Fitting an antibody to a helix-turn-helix protein

The surface covered on this DNA-binding helix-turn-helix protein includes an exposed strand, the loop that follows it and neighbouring helices. The binder is an antibody Fv.

Target: MQNIVEFIKEEMSNRGMTYDLLAEKAGTTRQNLWTKLNKNTRPNFETVRKILAALDYDLVVEKKKGAADPGEKEIADFFASTDEEQVSYECVQALFSTMGYSLELKTHKNEENVKQGIDNY

Starting design: VH: QVQLKQSGAELMKPGASVKISCKATGYNTTTYNLEWVKQRPGHGLEWIGEIDPDSGSANYNEKFKGKATLTADTSSNTAYMQLSSLTSEDSAVYYCARAIIYVFSPGLSKVLDFWGQGTSVTVSS VL: DIQLTQSPASLSASVGETVTITCRASGNIHKALAWYQQKQGKSPQLLVYNANRLADGVPSRFSGSGSGTQYSLKINSLQPEDFGNYYCQHGSLHLLTFGGGTKLELK

In silico complex, binder last:
Amino acid sequence: MQNIVEFIKEEMSNRGMTYDLLAEKAGTTRQNLWTKLNKNTRPNFETVRKILAALDYDLVVEKKKGAADPGEKEIADFFASTDEEQVSYECVQALFSTMGYSLELKTHKNEENVKQGIDNY
Amino acid sequence: QVQLKQSGAELMKPGASVKISCKATGYNTTTYNLEWVKQRPGHGLEWIGEIDPDSGSANYNEKFKGKATLTADTSSNTAYMQLSSLTSEDSAVYYCARAIIYVFSPGLSKVLDFWGQGTSVTVSS
Amino acid sequence: DIQLTQSPASLSASVGETVTITCRASGNIHKALAWYQQKQGKSPQLLVYNANRLADGVPSRFSGSGSGTQYSLKINSLQPEDFGNYYCQHGSLHLLTFGGGTKLELK
């Protein structure tokens, strides 16, 4: 993932999604959302996570190739002790990378567009 | 497309060992752990353990330590579970499943998004 | 370790009815709860993850809810293909546990 704000804006454009609609889905106001995407190049992790969820993206952790023993305790301690409003998305991404993980986005489709792996082969 | 294909049914005698395979295709197998689950009739689903197919590192439910051994062969994208010293209590369907880990506030959520078709093991005298 | 208590153990219902299955955790699991459907003779399939997110291809008549220690799976307007077994599940990075299951039968 290169720049998460640029990614979000591109997704809005591709979907024809307005700031009003995305803000409603993300549980914020249009004005607050516009400010975070246009006046803040490194929005906090909580904000990005909520916007991505409103765009139907899941944020997943994938183990990096060659990582021998990813730190489960360290990741759990991070979430127990970290205020997601105090750290940027990029900071969290970098921290997970040092622990042997990558943060990845996975989209999912609505009911009409999705086929189970066993129903349609 | 993600697929987990397991080896076929096994009819075993008490005291023997059996090795079940789970071949993974359709995704980068080094980035996801595989989970093993036991299901006896009337007993629901029971987690056995997991394996990191890249490193070969395994973690076990304490109940299955000494019973189950998990291994993986990265070159063939195949994971294995060996059950030793079989008894009638080991008669069950065994599943392998792929674990996906979501970042979900305030932590992580491990979920089994794809399952193999299951392998029936029957232990009889 | 987290234990999951699922209820009811079995449930009879007719096509078109709405049913709710519950799952209680022994401690706060912060919505890290999944639901699986297992039809007779088939492997389990993921229905809901993270308490309320539908997996790909799952009909919208299924919905999950809950927080803390109390979670529910609701099935609106039951269809014939919905009968079978349902399991809740919680998992951390290196540990998983399942509820005891709920058998949903045609009345």

Binder residues are marked HC (heavy chain) or LC (light chain), and unmarked residues are the target's. Numbering runs sequentially along each chain. Every structure and outcome is computed, and none is confirmed by experiment. Each variant is compared with the working design, the best so far.

1. What happens to binding if HC Y102V is introduced? It is predicted to stay put, so tyrosine remains. In CDR-H3, the ring lies against Asp58 and Val60 of the strand. Valine reaches only Asp58, suggesting that the extra coverage adds little.

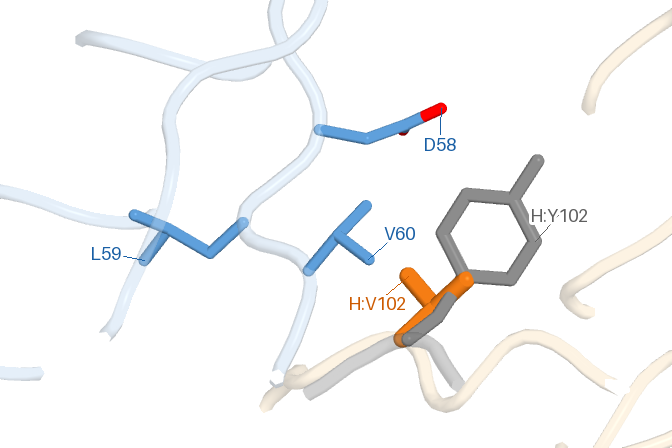
HC Y102V beside Asp58 and Val60, with the old side chain gray, the new one orange and target residues blue. Each close-up shows one of several predicted models, with close polar atoms joined by dashes; the text counts only contacts that most of the models share.

2. How does HC P106F affect complex formation? It is predicted to be favoured, and this becomes the working design. Proline only grazes Phe79 and Glu84, whereas phenylalanine settles against both and Thr82. Burying the ring probably outweighs the loss of HC Ser105's hydrogen bond to Glu84.

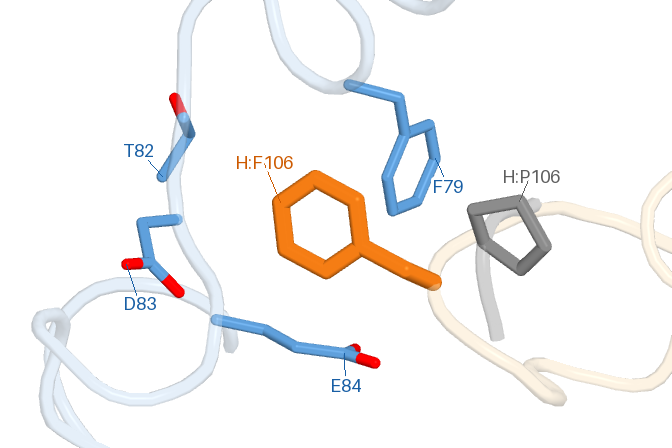
HC P106F near Phe79, Thr82 and Glu84.

3. Would HC F106M outcompete the working design? Plausibly not; they look evenly matched, and phenylalanine stays. Methionine merely brushes Phe79 and Thr82, while HC Tyr32 gains contact with Glu62. The contacts do not explain why the looser fit costs nothing evident.

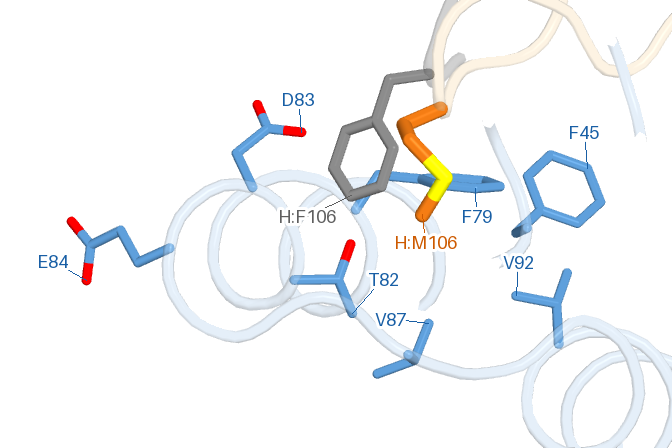
HC F106M near Phe79, Thr82 and Glu84.

4. What does HC T31G do to binding? No real change is predicted, and threonine is kept. This CDR-H1 threonine skims Glu62 and Lys63, while glycine makes a backbone hydrogen bond with Lys63. The side chain appears to contribute little.

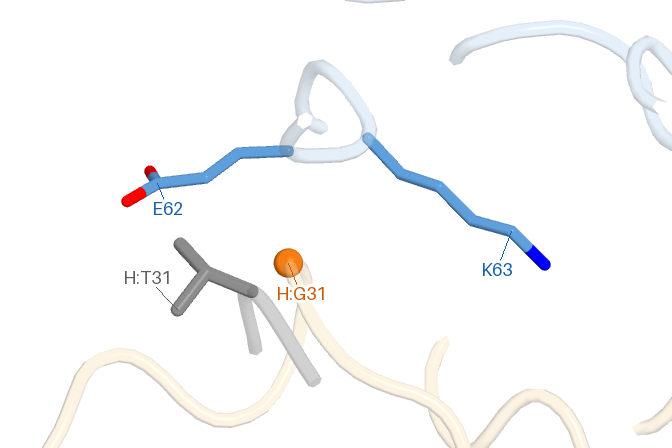
HC T31G beside Glu62 and Lys63.

5. How do HC S105E and LC L93A together affect complex formation? It is predicted to be favoured, and both are carried forward. Serine hardly reaches Arg49, but the longer, negative glutamate forms a salt bridge with it. In CDR-L3, alanine trades leucine's contacts with Pro70 and Ile75 for Glu72. Either mutation could be responsible.

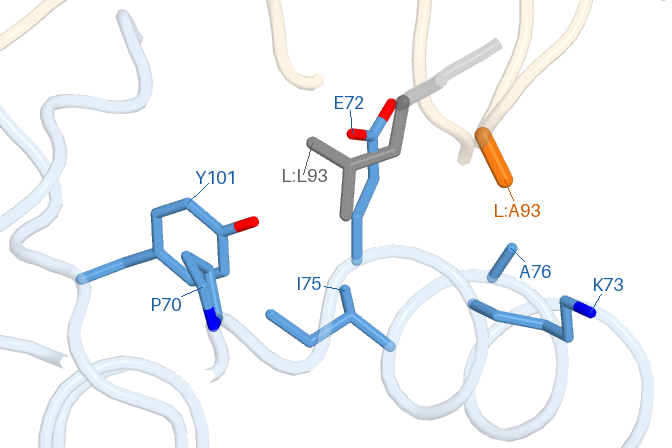
LC L93A among Pro70, Glu72 and Ile75.

6. Would HC T31E with HC Y32W outcompete the working design? Plausibly not; they look level, and neither is kept. Glutamate retains threonine's backbone bond to Lys63 but brings a like charge near Glu62. Tryptophan gives up tyrosine's hydrogen bond to Glu62 while extending over Val60. Gains and losses may cancel.

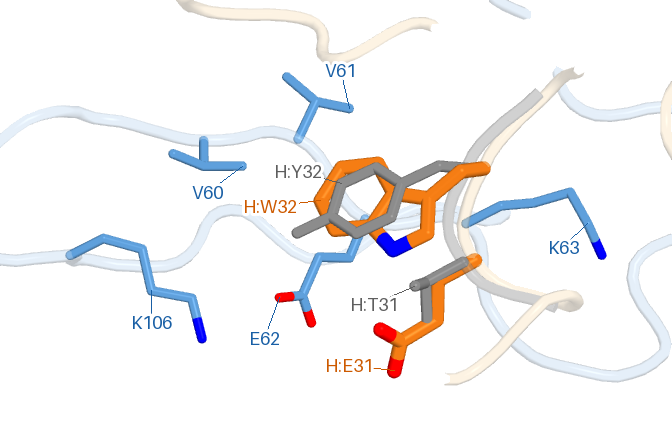
HC T31E and Y32W along Val60, Glu62 and Lys63.

7. What happens to binding with HC D54E, HC G107Q and LC S92D? It is predicted to increase, and all three join the working design. In CDR-H2, glutamate preserves aspartate's salt bridge to Lys63 and hydrogen bond to the Gly66 backbone, and also reaches Lys65. HC Thr30 and HC Ser55 gain contacts with Lys63 and Ala68, respectively. HC 107 and LC 92 still only skim Phe79 and Glu72. A closer fit around the loop is a plausible cause, though no mutation is isolated.

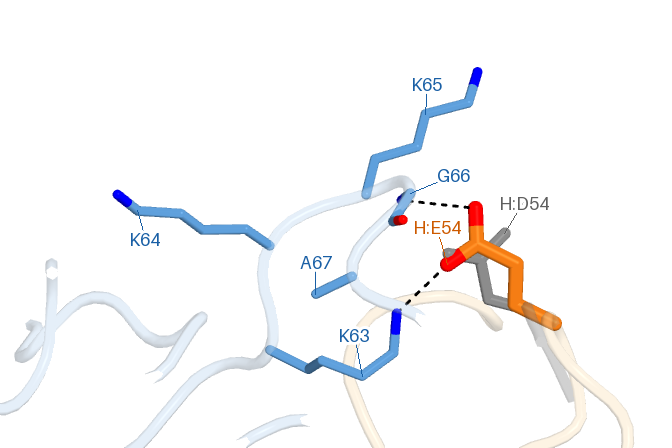
HC D54E beside Lys63, Lys65 and Gly66.

8. What is the effect of HC F106Y on complex formation? It is predicted to be disfavoured, so phenylalanine stays. That ring now nestles among Phe45, Phe79, Thr82, Glu84 and Val87. Tyrosine hydrogen-bonds to the Glu84 backbone but loses the other neighbours, and HC Glu105's bridge to Arg49 disappears. Since methionine was tolerated, the polar hydroxyl is the likely difficulty.

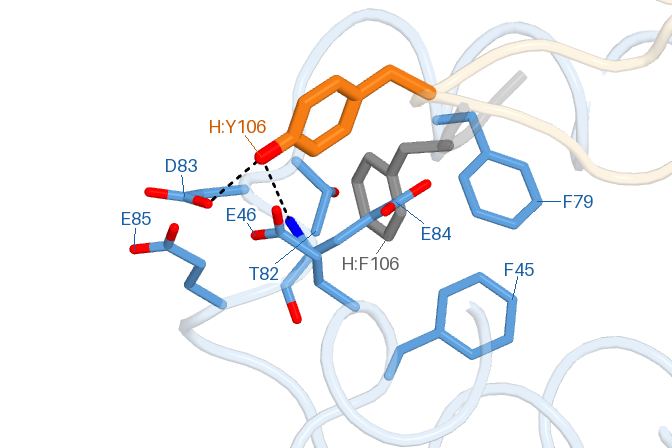
HC F106Y near Phe45, Phe79, Thr82 and Glu84.

9. Would HC V103T with HC L108W outcompete the working design? No, plausibly it would lose, and both are dropped. Threonine keeps the backbone bond to Leu59 but loses valine's contacts with Phe45, Phe79, Phe96 and Leu103. Tryptophan holds Ile75 and Phe96, yet leaves leucine's partners Ala76 and Phe79 for Val61, Glu72 and Tyr101. The Arg49 bridge also goes. Added polarity or bulk may disturb this hydrophobic patch.

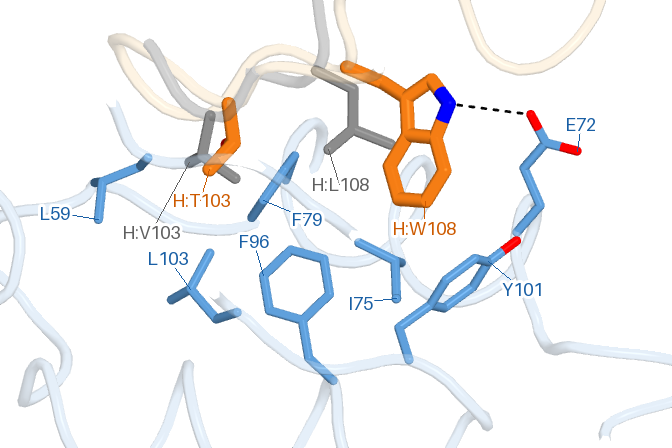
HC V103T and L108W among Leu59, Ile75, Phe79 and Phe96.

10. What do HC E105D and HC L108D do to binding? It is predicted to fall sharply, and neither is kept. The variant cannot be placed reliably on the target, so its contacts are unknown. A shorter acid might miss Arg49, and replacing leucine could force a charge among Ile75, Ala76, Phe79 and Phe96, where shedding water is costly.

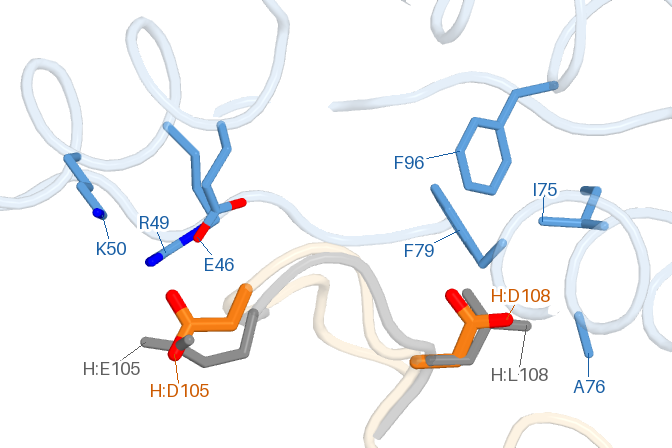
HC E105D and L108D overlaid on the working design's pose, near Arg49, Ile75, Phe79 and Phe96.

11. How does LC Y49M affect complex formation? It is predicted to be unaffected, and tyrosine remains. This framework tyrosine touches and hydrogen-bonds to Asp58 and His108, whereas methionine makes no lasting contact. Those bonds seem dispensable, perhaps because water can replace them.

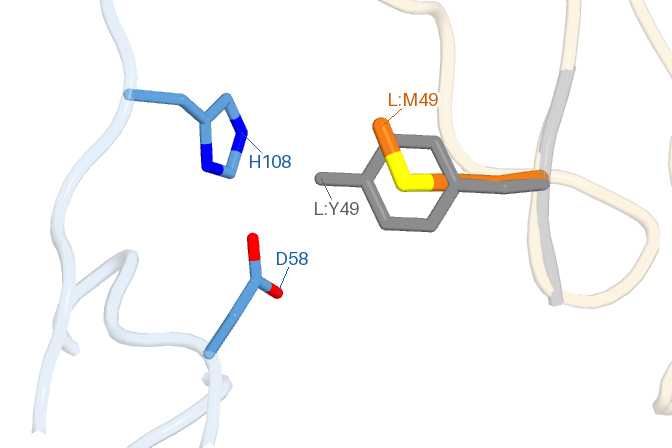
LC Y49M near Asp58 and His108.

12. Would LC D92H outcompete the working design? Plausibly not; they look evenly matched, so aspartate stays. Aspartate only grazes Glu72, while histidine rests against Ala76. LC His94 gains a hydrogen bond to Glu72 as LC Ala93 loses Glu72 and Lys73, suggesting an even exchange.

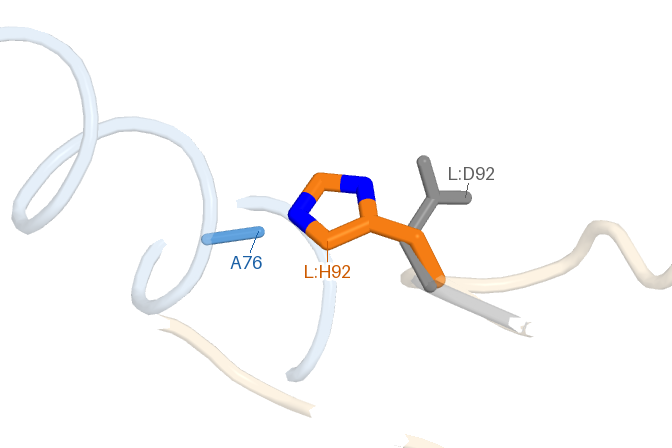
LC D92H beside Ala76.

13. What happens to binding with HC E54Y and HC E105L? It is predicted to decrease, and both glutamates stay. Tyrosine leans on Gly66 but loses the Lys63 salt bridge, the Lys65 contact and the bond to the Gly66 backbone. Leucine scarcely meets Arg49. Removing charge partners probably hurts, though the cost cannot be divided between the sites.

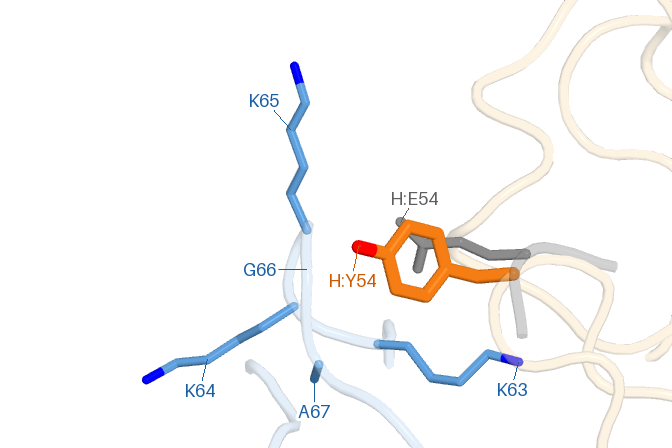
HC E54Y beside Lys63, Lys65 and Gly66.

14. What is the effect of LC Y49K on complex formation? It is predicted to be unaffected, and tyrosine is retained. Lysine exchanges the tyrosine's contacts with Asp58 and His108 for a salt bridge to Asp58. As with methionine, this position appears tolerant.

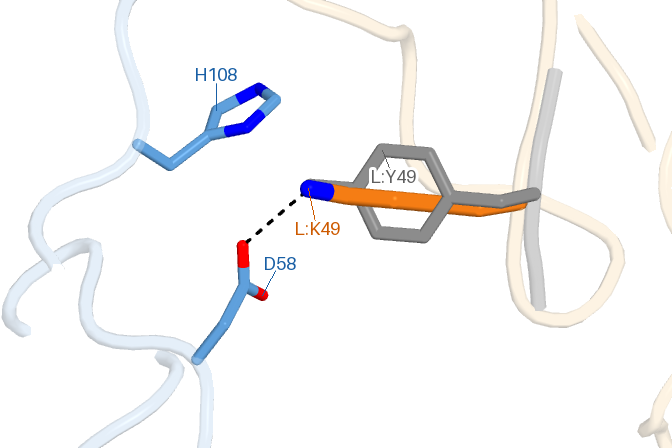
LC Y49K near Asp58 and His108.

15. Would HC T31D with HC E54D outcompete the working design? No, plausibly it would lose, and both are dropped. HC Asp31 keeps the backbone bond to Lys63 but sits near negative Glu62. HC Asp54 still bonds to Gly66 but loses Lys63 and Lys65. Because glutamate at HC 31 was tolerated in another pairing, shortening HC 54 is the likelier cause.

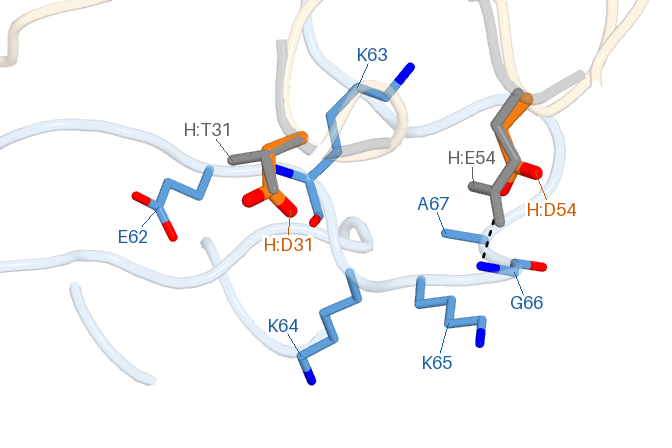
HC T31D and E54D along Glu62, Lys63, Lys65 and Gly66.

16. What do HC D52L, HC E54D and HC Y102L do to binding? It is predicted to decrease, and none is kept. HC Leu52 touches Lys63 but cannot supply aspartate's salt bridge. HC Asp54 bridges to Lys63 this time, yet again misses Lys65. HC Leu102 covers Asp58 and Val60 as tyrosine does, which points suspicion toward the CDR-H2 mutations.

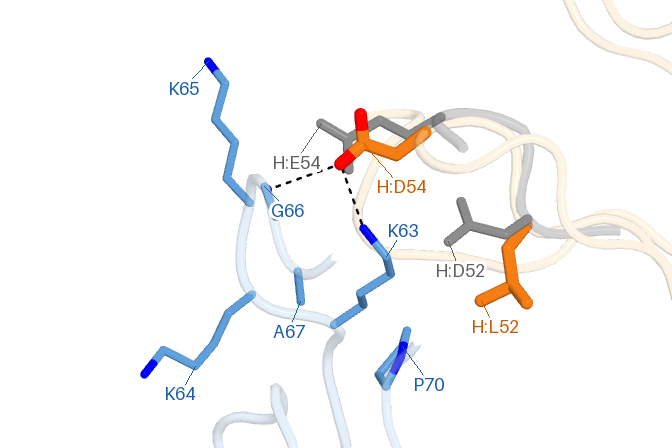
HC D52L and E54D near Lys63, Lys65 and Gly66.

17. How do HC F104L, HC L108I and LC Y49L affect complex formation? It is predicted to be disfavoured, so the working design stands. HC Leu104 lies against Arg49 like the phenylalanine it replaces. LC Leu49 only brushes Asp58, but other replacements there were tolerated. HC Ile108 keeps Phe79 while losing Ile75, Ala76 and Phe96, so its different branching is the leading suspect.

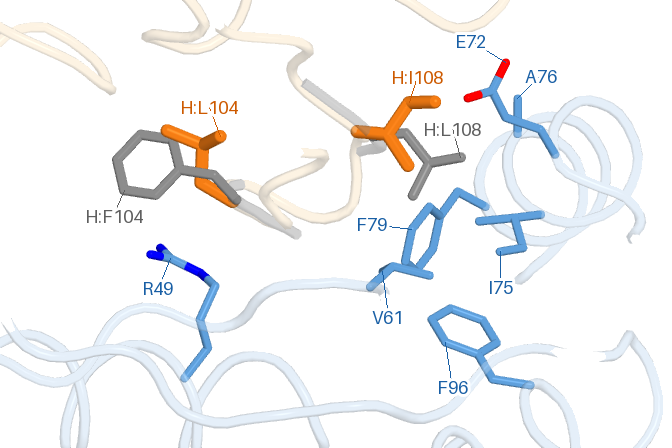
HC F104L and L108I near Arg49, Ile75, Phe79 and Phe96.

The best design overall is variant 7, carrying HC D54E, S105E, P106F and G107Q with LC S92D and L93A. It is predicted to bind far better than the start, with a confidently modelled interface.

Final design: VH: QVQLKQSGAELMKPGASVKISCKATGYNTTTYNLEWVKQRPGHGLEWIGEIDPESGSANYNEKFKGKATLTADTSSNTAYMQLSSLTSEDSAVYYCARAIIYVFEFQLSKVLDFWGQGTSVTVSS VL: DIQLTQSPASLSASVGETVTITCRASGNIHKALAWYQQKQGKSPQLLVYNANRLADGVPSRFSGSGSGTQYSLKINSLQPEDFGNYYCQHGDAHLLTFGGGTKLELK

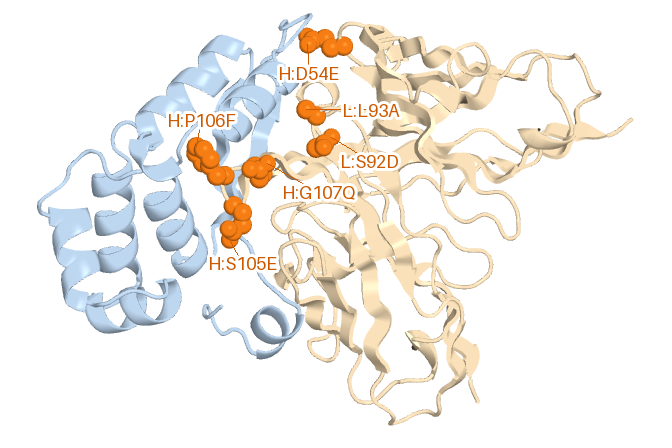
The final complex, with the target pale blue, the binder pale orange and side chains that differ from the start as orange spheres.

What does this target want from a binder? The predictions favour a CDR-H3 that pairs its backbone with Val61 and Leu59, through HC Ile101 and HC Val103, and covers the hydrophobic patch around Phe79. The preferred side chains there are valine at HC 103, leucine at HC 108 and phenylalanine at HC 106, where methionine is also tolerated. Around the patch they favour acids facing basic residues: HC Asp52 and HC Glu54 at Lys63, and HC Glu105 at Arg49. HC 31, HC 102, LC 49 and LC 92 look more forgiving.

The predictions argue against polar groups in the patch, reshaping HC Leu108, and shortening or neutralising those acids. Apart from the HC 106 results, these preferences rest largely on combined mutations, so each position's share remains uncertain.